User: The target is the HAD domain-containing protein from Candidatus Methylopumilus planktonicus.

Target sequence: MKAKYLFLDFDGVLHSSLCADNDRFSKVNLLSQAFISSPCQIIISSSWRFQFTLDQMKKMLPVNISNLIIDVTGDAITAEYARYFEIKQWLTNKQKPFADWMAIDDSVNEFPPDCPNLIATKSSQGITKDQIIELKQWLD

Starting minibinder: DPEIQLAIGVIREAAKSGGSLPPGLNNSPEVIERARELYARVRRDPDSEETLRRLRELLELLREQ

This is the structural model for those sequences.
């Protein structure tokens, strides 16, 4: 089975970007449902990677998600579509330029228009059942 | 520079409608507004000495609690 790579943002995805501290990661259980029968490899694309180590971030997440996390994306790119090119750089650096990948992210303007690899969330909501349906379709 | 990377991450988060920041950072409305103003500058002129100076100033504010 060919490996699938999911680039996972935190703010505006795993919780509302408006959330109080106690509400961080409120959407994690909804996300974890997608991986029950269809695992993938997760790379953290979140700006949290600049403040916390990979091990610290894995400890913040439930084990069924943290066990799928293999890496973080690299240094910030300050150009247009920055998140997209940070992802492409990770893929190139790992010698996987044609890998099957998807991103879940609320920063739509950090991706090219109509990017086919983006499952977009609304910052104020985080991931919902609609994005879980899209994710499951890709994992299938 | 790891500190500049953190500041860049913060201004990108602040540019979103919610402006939620990672835990442990000063997220006062004044700091968020300064981050939003700096986002436009970084997009326009990312490597100038003035941009780098402002990013370092923002980082100091972010760490004040």
């Amino acid at each position: 089975m060919k490996a699938k790579y999911l680039f996972l943002d935190f703010d505006g995805v795993l919780h509302s970007s408006l959330c109080a501290d106690n509400d961080r990661f409120s959407k994690v259980n909804l996300l974890s449902q997608a991986f029950i029968s269809s695992p993938c490899q997760i790379i953290i694309s979140s700006s949290w990677r600049f403040q916390f180590t990979l091990d610290q971030m894995k400890k913040m997440l439930p084990v069924n998600i943290s066990n799928l996390i293999i890496d973080v994306t690299g240094d910030a790119i300050t150009a247009e579509y920055a998140r997209y090119f940070e992802i492409k750089q990770w893929l190139t650096n790992k010698q996987k330029p044609f890998a099957d990948w998807m991103a879940i992210d609320d920063s739509v303007n950090e991706f090219p228009p109509d990017c086919p690899n983006l499952i977009a969330t609304k910052s104020s909501q985080g991931i919902t059942k609609d994005q879980i349906i899209e994710l499951k379709q890709w994992l299938d | 520079d790891p500190e500049i990377q953190l500041a860049i991450g913060v201004i990108r988060e602040a540019a979103k409608s919610g402006g939620s920041l990672p835990p442990g950072l000063n997220n006062s409305p004044e700091v968020i507004e300064r981050a939003r103003e700096l986002y436009a500058r970084v997009r326009r002129d990312p490597d100038s000495e003035e941009t780098l100076r402002r990013l370092r100033e923002l980082l100091e504010l972010l760490r004040e609690q």

Every structure and outcome here is computed rather than measured, with effects judged by comparing predicted interfaces.

What happens when the binder takes Pro23Gln and Leu25Gln?

Expert: The pair underperforms in silico, so the starting design remains the parent sequence. Both positions lie in a binder loop. Pro23 rests against the target's Arg24, Trp48 and Phe52 and makes a backbone hydrogen bond to Gln51, which the binder's Leu25 also touches. With two polar side chains replacing these nonpolar ones, no reliable bound arrangement emerges.

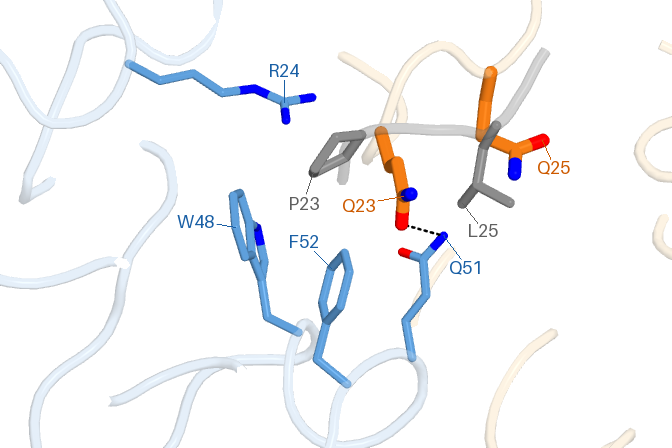
Pro23Gln and Leu25Gln beside Arg24, Trp48, Gln51 and Phe52, with old side chains gray, new ones orange and target residues blue. Dashes in these pictures mark polar contacts in a single prediction; some don't hold up in repeat predictions, and the text doesn't count them.

User: What about Ser20Ala with Glu64Gln?

Expert: These mutations are predicted to be tolerated, without gain, and the parent sequence stays. In the binder's loop, Ala20 still lies against the target's Ser17 but loses the backbone hydrogen bond Ser20 makes to it, suggesting that bond is dispensable. Binder position 64 has no consistent target contact either way.

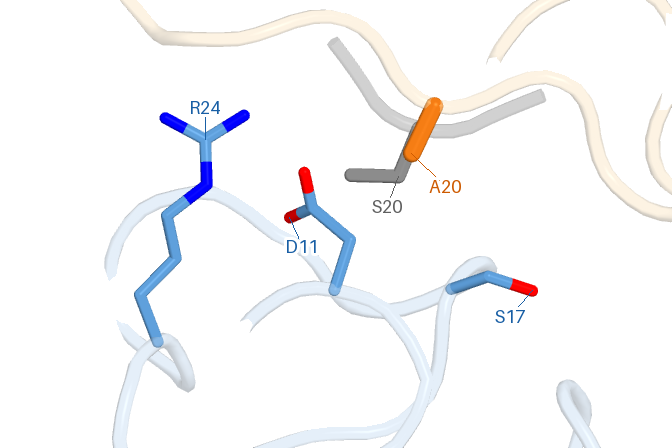
Ser20Ala near the target's Asp11, Ser17 and Arg24.

User: How do Leu21Ile and Pro23Met fare?

Expert: They perform on a par with the parent sequence in silico and are not kept. Ile21 loses Leu21's backbone hydrogen bond to the target's Arg24. Met23 keeps the bond to the target's Gln51 but trades proline's packing partners for Asp21. Nearby contacts also shift, so opposing effects could be cancelling.

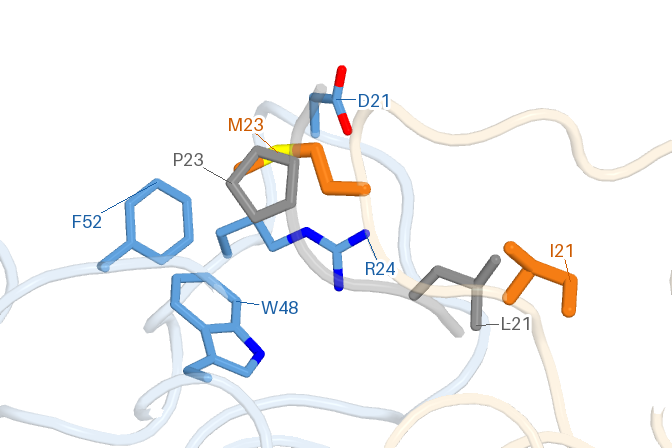
Pro23Met and Leu21Ile with the target's Asp21, Arg24, Trp48 and Phe52.

User: And Gln5Leu with Lys16Leu?

Expert: This is a poorer predicted binder, and it is dropped. Gln5, in the binder's first helix, contacts the target's Phe50, Asp75 and Ala76, hydrogen bonding to the Ala76 backbone. The binder's loop residue Lys16 forms salt bridges with the target's Asp9 and Asp106, plus hydrogen bonds to Ser107 and the Asp11 backbone. Leucine side chains can supply none of these bonds, which may be why the mutant's placement is uncertain.

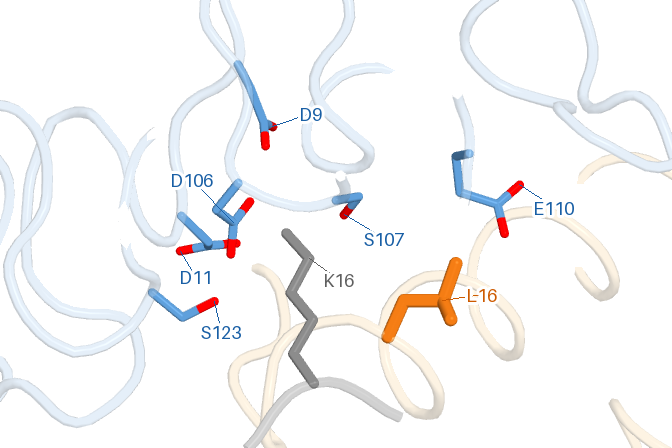
Lys16Leu among the target's Asp9, Asp11, Asp106 and Ser107.

User: What do Gln5Asn and Pro22Leu do?

Expert: Together they are predicted to be advantageous, and this design becomes the parent sequence. The shorter Asn5 keeps the target's Phe50 and Asp75 contacts and the Ala76 backbone bond, while adding a hydrogen bond to Asp75. In the loop, Pro22 touches only the target's Trp48, whereas Leu22 also reaches Ser47 and Gln51. The binder's Pro46 now meets the target's Thr78 too. Either mutation could be responsible for the gain.

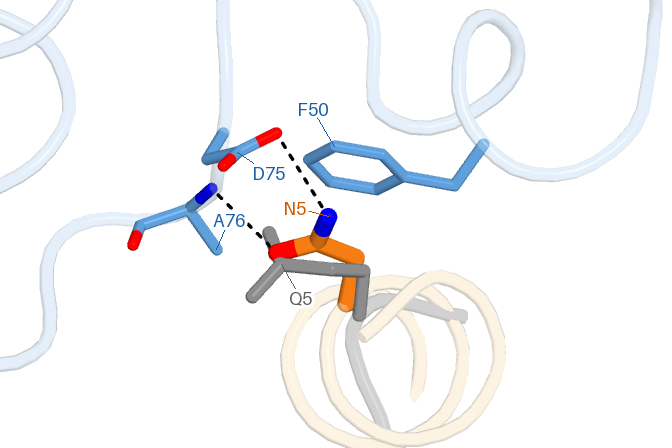
Gln5Asn beside the target's Phe50, Asp75 and Ala76.

User: What is the effect of Leu25Phe?

Expert: It underperforms in silico and is set aside. Leucine and phenylalanine both only graze the target's Gln51 from this loop position, so the larger ring finds no new partner. The contacts do not explain the decline.

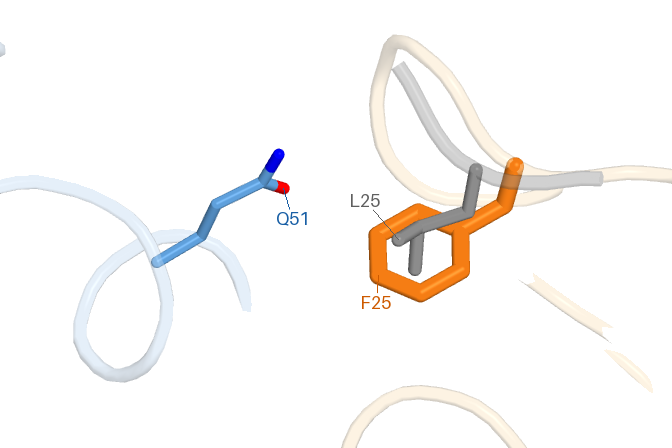
Leu25Phe near the target's Gln51.

User: How does Leu6Met compare?

Expert: The mutation is predicted to be damaging, so Leu6 stays. From the first helix, leucine packs against the target's Phe50, and methionine reaches both Phe50 and Gln51. The extra contact brings no benefit, perhaps because a branched, less flexible side chain fits the ring better.

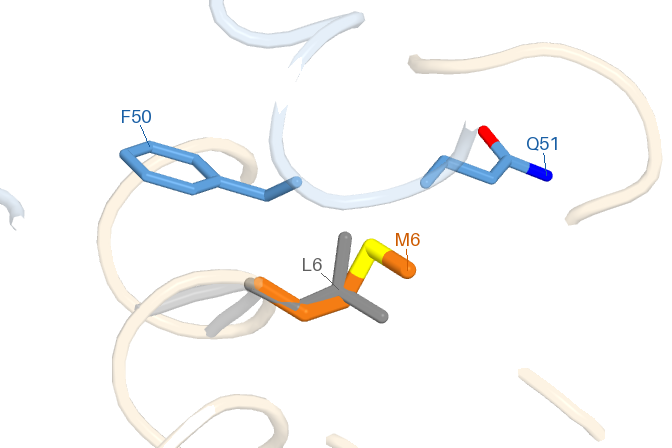
Leu6Met against the target's Phe50 and Gln51.

User: What about Pro23Gln by itself?

Expert: It gives a poorer predicted binder and is not adopted. Gln23 retains the backbone bond to the target's Gln51 and the contact with Phe52, but loses Arg24 and Trp48. Proline's compact, nonpolar ring probably suits this aromatic patch better than a polar amide. Methionine also loses those contacts without an overall penalty, though it comes paired with Leu21Ile.

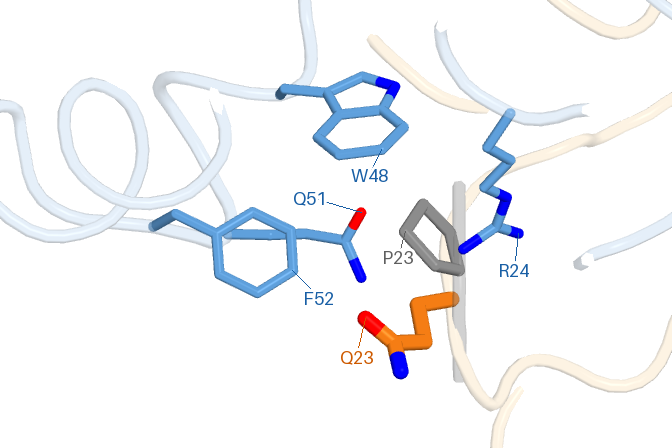
Pro23Gln with the target's Arg24, Trp48, Gln51 and Phe52.

User: And Leu21Ile by itself?

Expert: It outperforms the parent sequence in silico and takes its place. Either residue only brushes the target's Arg24, so direct contact does not account for the gain. Elsewhere, the binder's Leu6 and Leu25 settle against the target's Gln51 while Leu22 leaves it. Isoleucine, branched close to the backbone, may subtly reshape the loop.

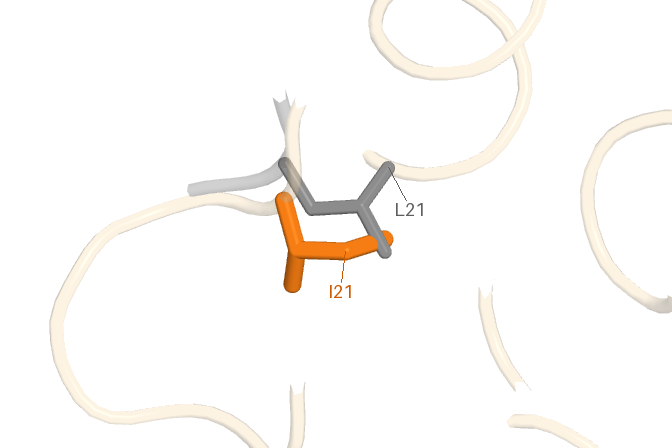
Leu21Ile, with no target residue close enough to be drawn.

User: What comes of Asn27Asp with Glu33Ala?

Expert: Both together are predicted to be tolerated, leaving the parent sequence as it is. Neither binder position 27, in the loop, nor 33, in the second helix, keeps a steady hold on the target before or after. The binder's Leu22 regains the target's Gln51, to no evident advantage.

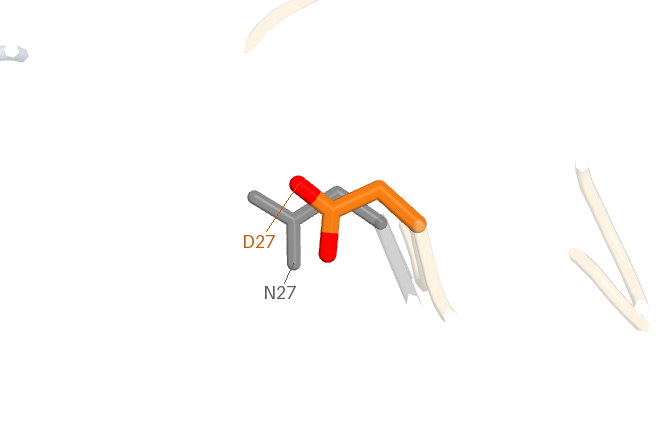
Asn27Asp, with no target residue near enough to show.

User: What does this round give, with Asn5Gln and Leu22Pro?

Expert: A far poorer predicted binder results, so Asn5 and Leu22 stay. Gln5 still bonds to the target's Ala76 backbone but lacks the hydrogen bond to Asp75. Pro22 gives up the target's Ser47 and Trp48 and merely skims Gln51. This reversal supports the value of the pair, again without separating their contributions.

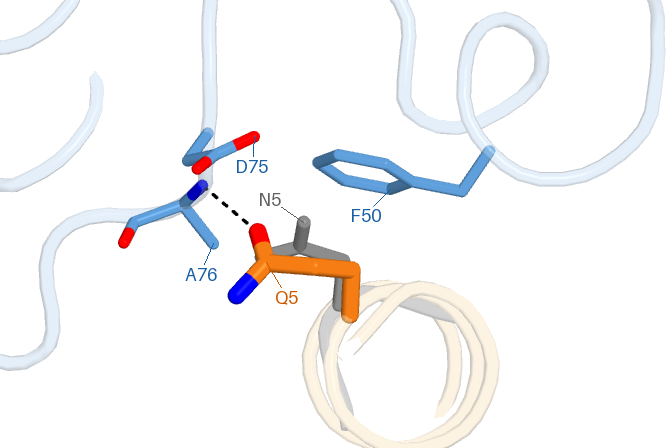
Asn5Gln next to the target's Phe50, Asp75 and Ala76.

User: How about Ile4Arg and Val42Ile?

Expert: The combination is a better predicted binder and is carried forward as the parent sequence. In the first helix, Ile4 has no lasting target contact, while Arg4 lightly touches the target's Ala76 and Thr78. In the second, Val42 packs against that threonine, but Ile42 only grazes it. These faint contacts leave the improvement unexplained, and neither mutation can take sole credit.

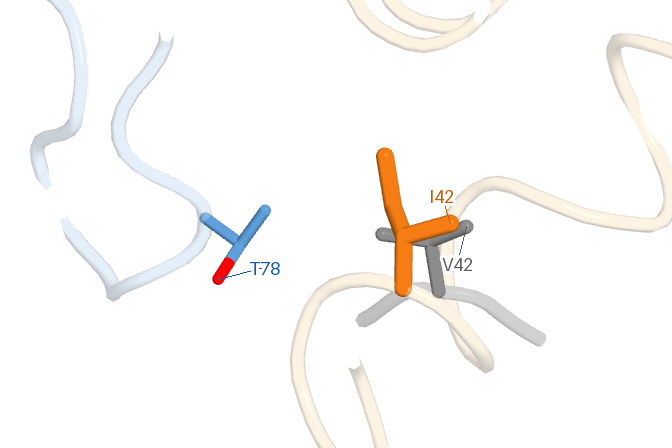
Val42Ile beside the target's Thr78.

User: What happens with Ile8Leu and Ser20Lys?

Expert: They are predicted to be severely damaging and are discarded. Leu8, in the first helix, touches the target's Ala76 and Thr78 just as Ile8 does. Ser20 is only faintly in contact with the target's Ser17, whereas Lys20 forms a salt bridge with Asp21 but approaches the positive Arg24. The binder's Arg12 also nears the target's Arg49, so charge repulsion may contribute.

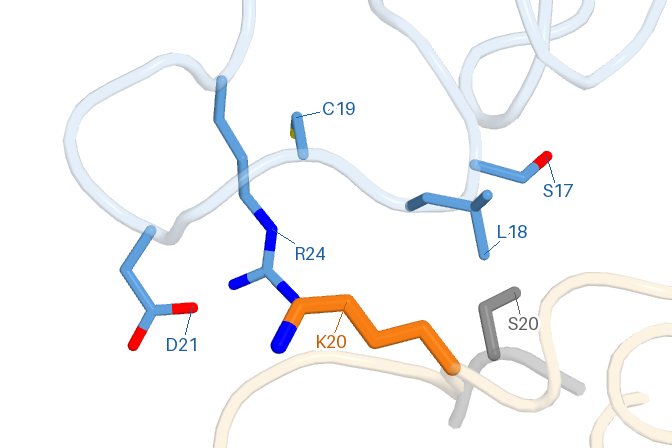
Ser20Lys near the target's Ser17, Asp21 and Arg24.

User: What does Ile8Leu do alone?

Expert: It underperforms in silico, though less sharply than the pair, and Ile8 is retained. Leucine keeps the target's Ala76 and Thr78 as partners, but the binder's Pro46 loses Thr78. The two side chains are equal in size and branch differently, so shape probably matters here.

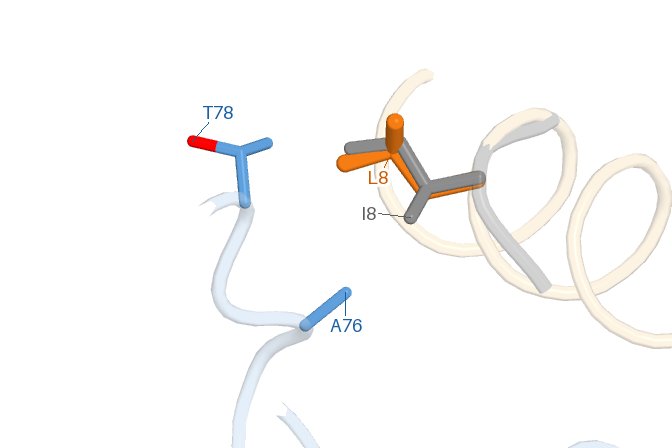
Ile8Leu against the target's Ala76 and Thr78.

User: And Ser20Lys with Leu52Lys?

Expert: This pair is predicted to be tolerated, with no improvement to carry forward. Lys20 again swaps a glancing contact with the target's Ser17 for a salt bridge to Asp21, now without crowding Arg24. Position 52, in the binder's third helix, makes no regular target contact. An exposed salt bridge may add little because it competes with water.

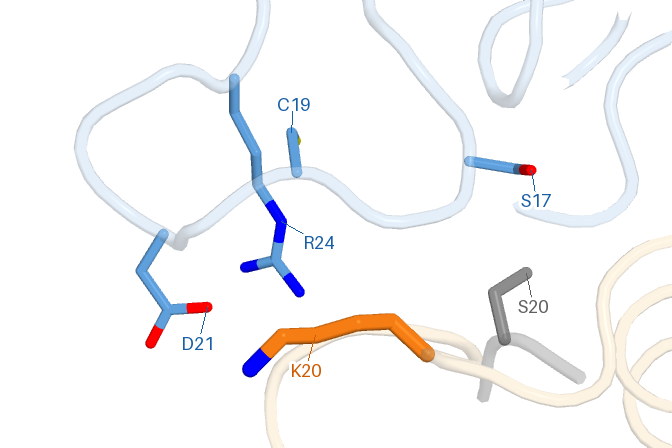
Ser20Lys with the target's Ser17, Asp21 and Arg24.

User: How does Ile8Leu fare with Glu33Ala?

Expert: The design is a poorer predicted binder than the parent sequence, which stands. Binder position 33 remains off the interface and Leu8 keeps isoleucine's partners, but Pro46 leaves the target's Thr78 and Arg12 approaches the target's Arg49. Ile8Leu is the likely cause, given its effect alone.

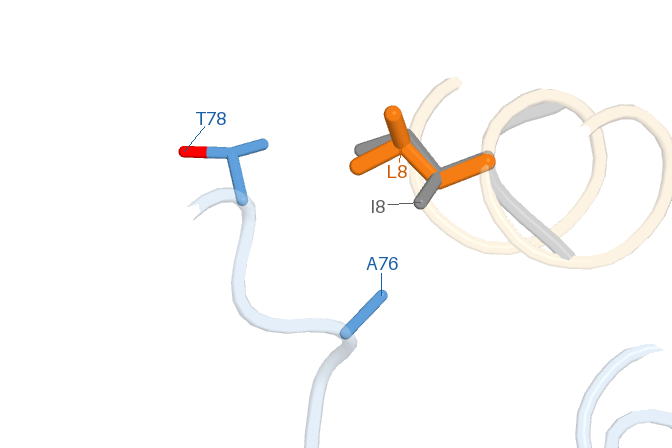
Ile8Leu beside the target's Ala76 and Thr78.

User: And Ile8Leu with Leu59Ile?

Expert: This also underperforms in silico and is not kept. Position 59, in the binder's third helix, has no stable target contact with either side chain. Leu8 still meets the target's Ala76 and Thr78, and the same shifts at the binder's Pro46 and Arg12 recur, pointing once more to Ile8Leu.

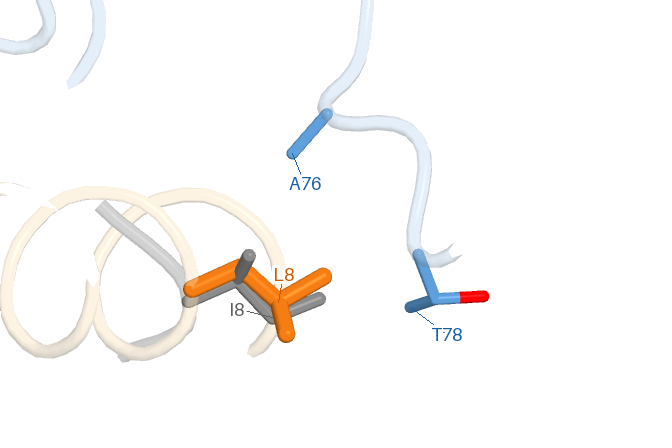
Ile8Leu with the target's Ala76 and Thr78.

User: What about Asn5Tyr and Arg12Gln?

Expert: These first-helix mutations are predicted to be highly damaging, and the parent sequence is unchanged. Tyrosine puts a bulky ring where Asn5 hydrogen bonds to the target's Asp75 and Ala76. Glutamine removes the charge behind Arg12's salt bridge with the target's Glu86, although it would also ease repulsion from nearby Arg83. No dependable complex is predicted, and either mutation could be to blame.

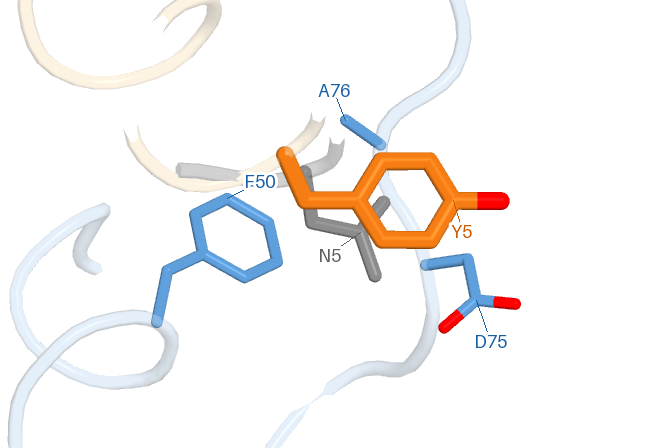
Asn5Tyr near the target's Phe50, Asp75 and Ala76.

User: Which design is best overall?

Expert: The one carrying Ile4Arg, Gln5Asn, Leu21Ile, Pro22Leu and Val42Ile is a far better predicted binder than the start, with a confidently modelled interface.

Its sequence is: DPERNLAIGVIREAAKSGGSILPGLNNSPEVIERARELYARIRRDPDSEETLRRLRELLELLREQ

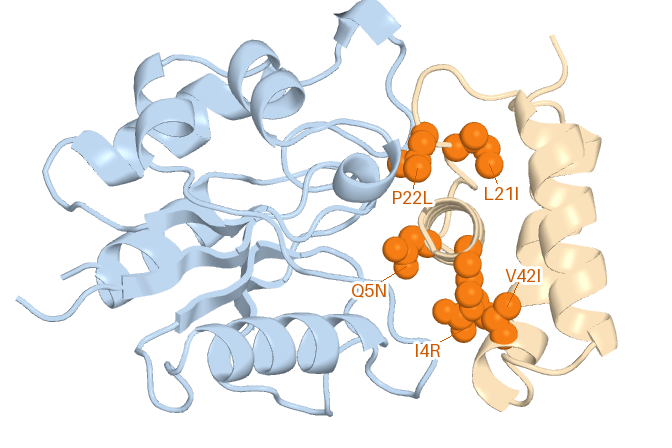
The whole final complex, with the target pale blue, the binder pale orange and side chains that differ from the start as orange spheres.

User: What does this target want from a binder?

Expert: Along the binder's first helix, the predictions favor a short hydrogen-bonding amide at position 5 for the target's Asp75 and Ala76, leucine at 6 against Phe50, and isoleucine at 8 against Ala76 and Thr78. In the loop they favor nonpolar residues: Leu22 and Pro23 over the target's Trp48 and its neighbors, Leu25 by Gln51, and Ile21, apparently acting indirectly. Asn5 and Leu22 are supported only as a pair, as are Arg4 and Ile42.

They also favor keeping the binder's Lys16 at the target's Asp9 and Asp106, and Arg12 at Glu86, although neither is mutated alone. The binder's Tyr39, hydrogen bonded to the target's Asn109 and Glu110, and Pro46, against Thr78, add contacts that are not directly tested.

The predictions argue against leucine at binder position 8, methionine at 6, glutamine at 23, phenylalanine at 25, and combinations that remove the bonding groups at 5 and at 12 or 16. Positions 20, 27, 33, 52 and 64 appear more forgiving. An extra contact or salt bridge does not by itself make a better predicted binder, and side-chain shape seems to matter even when the partners stay the same.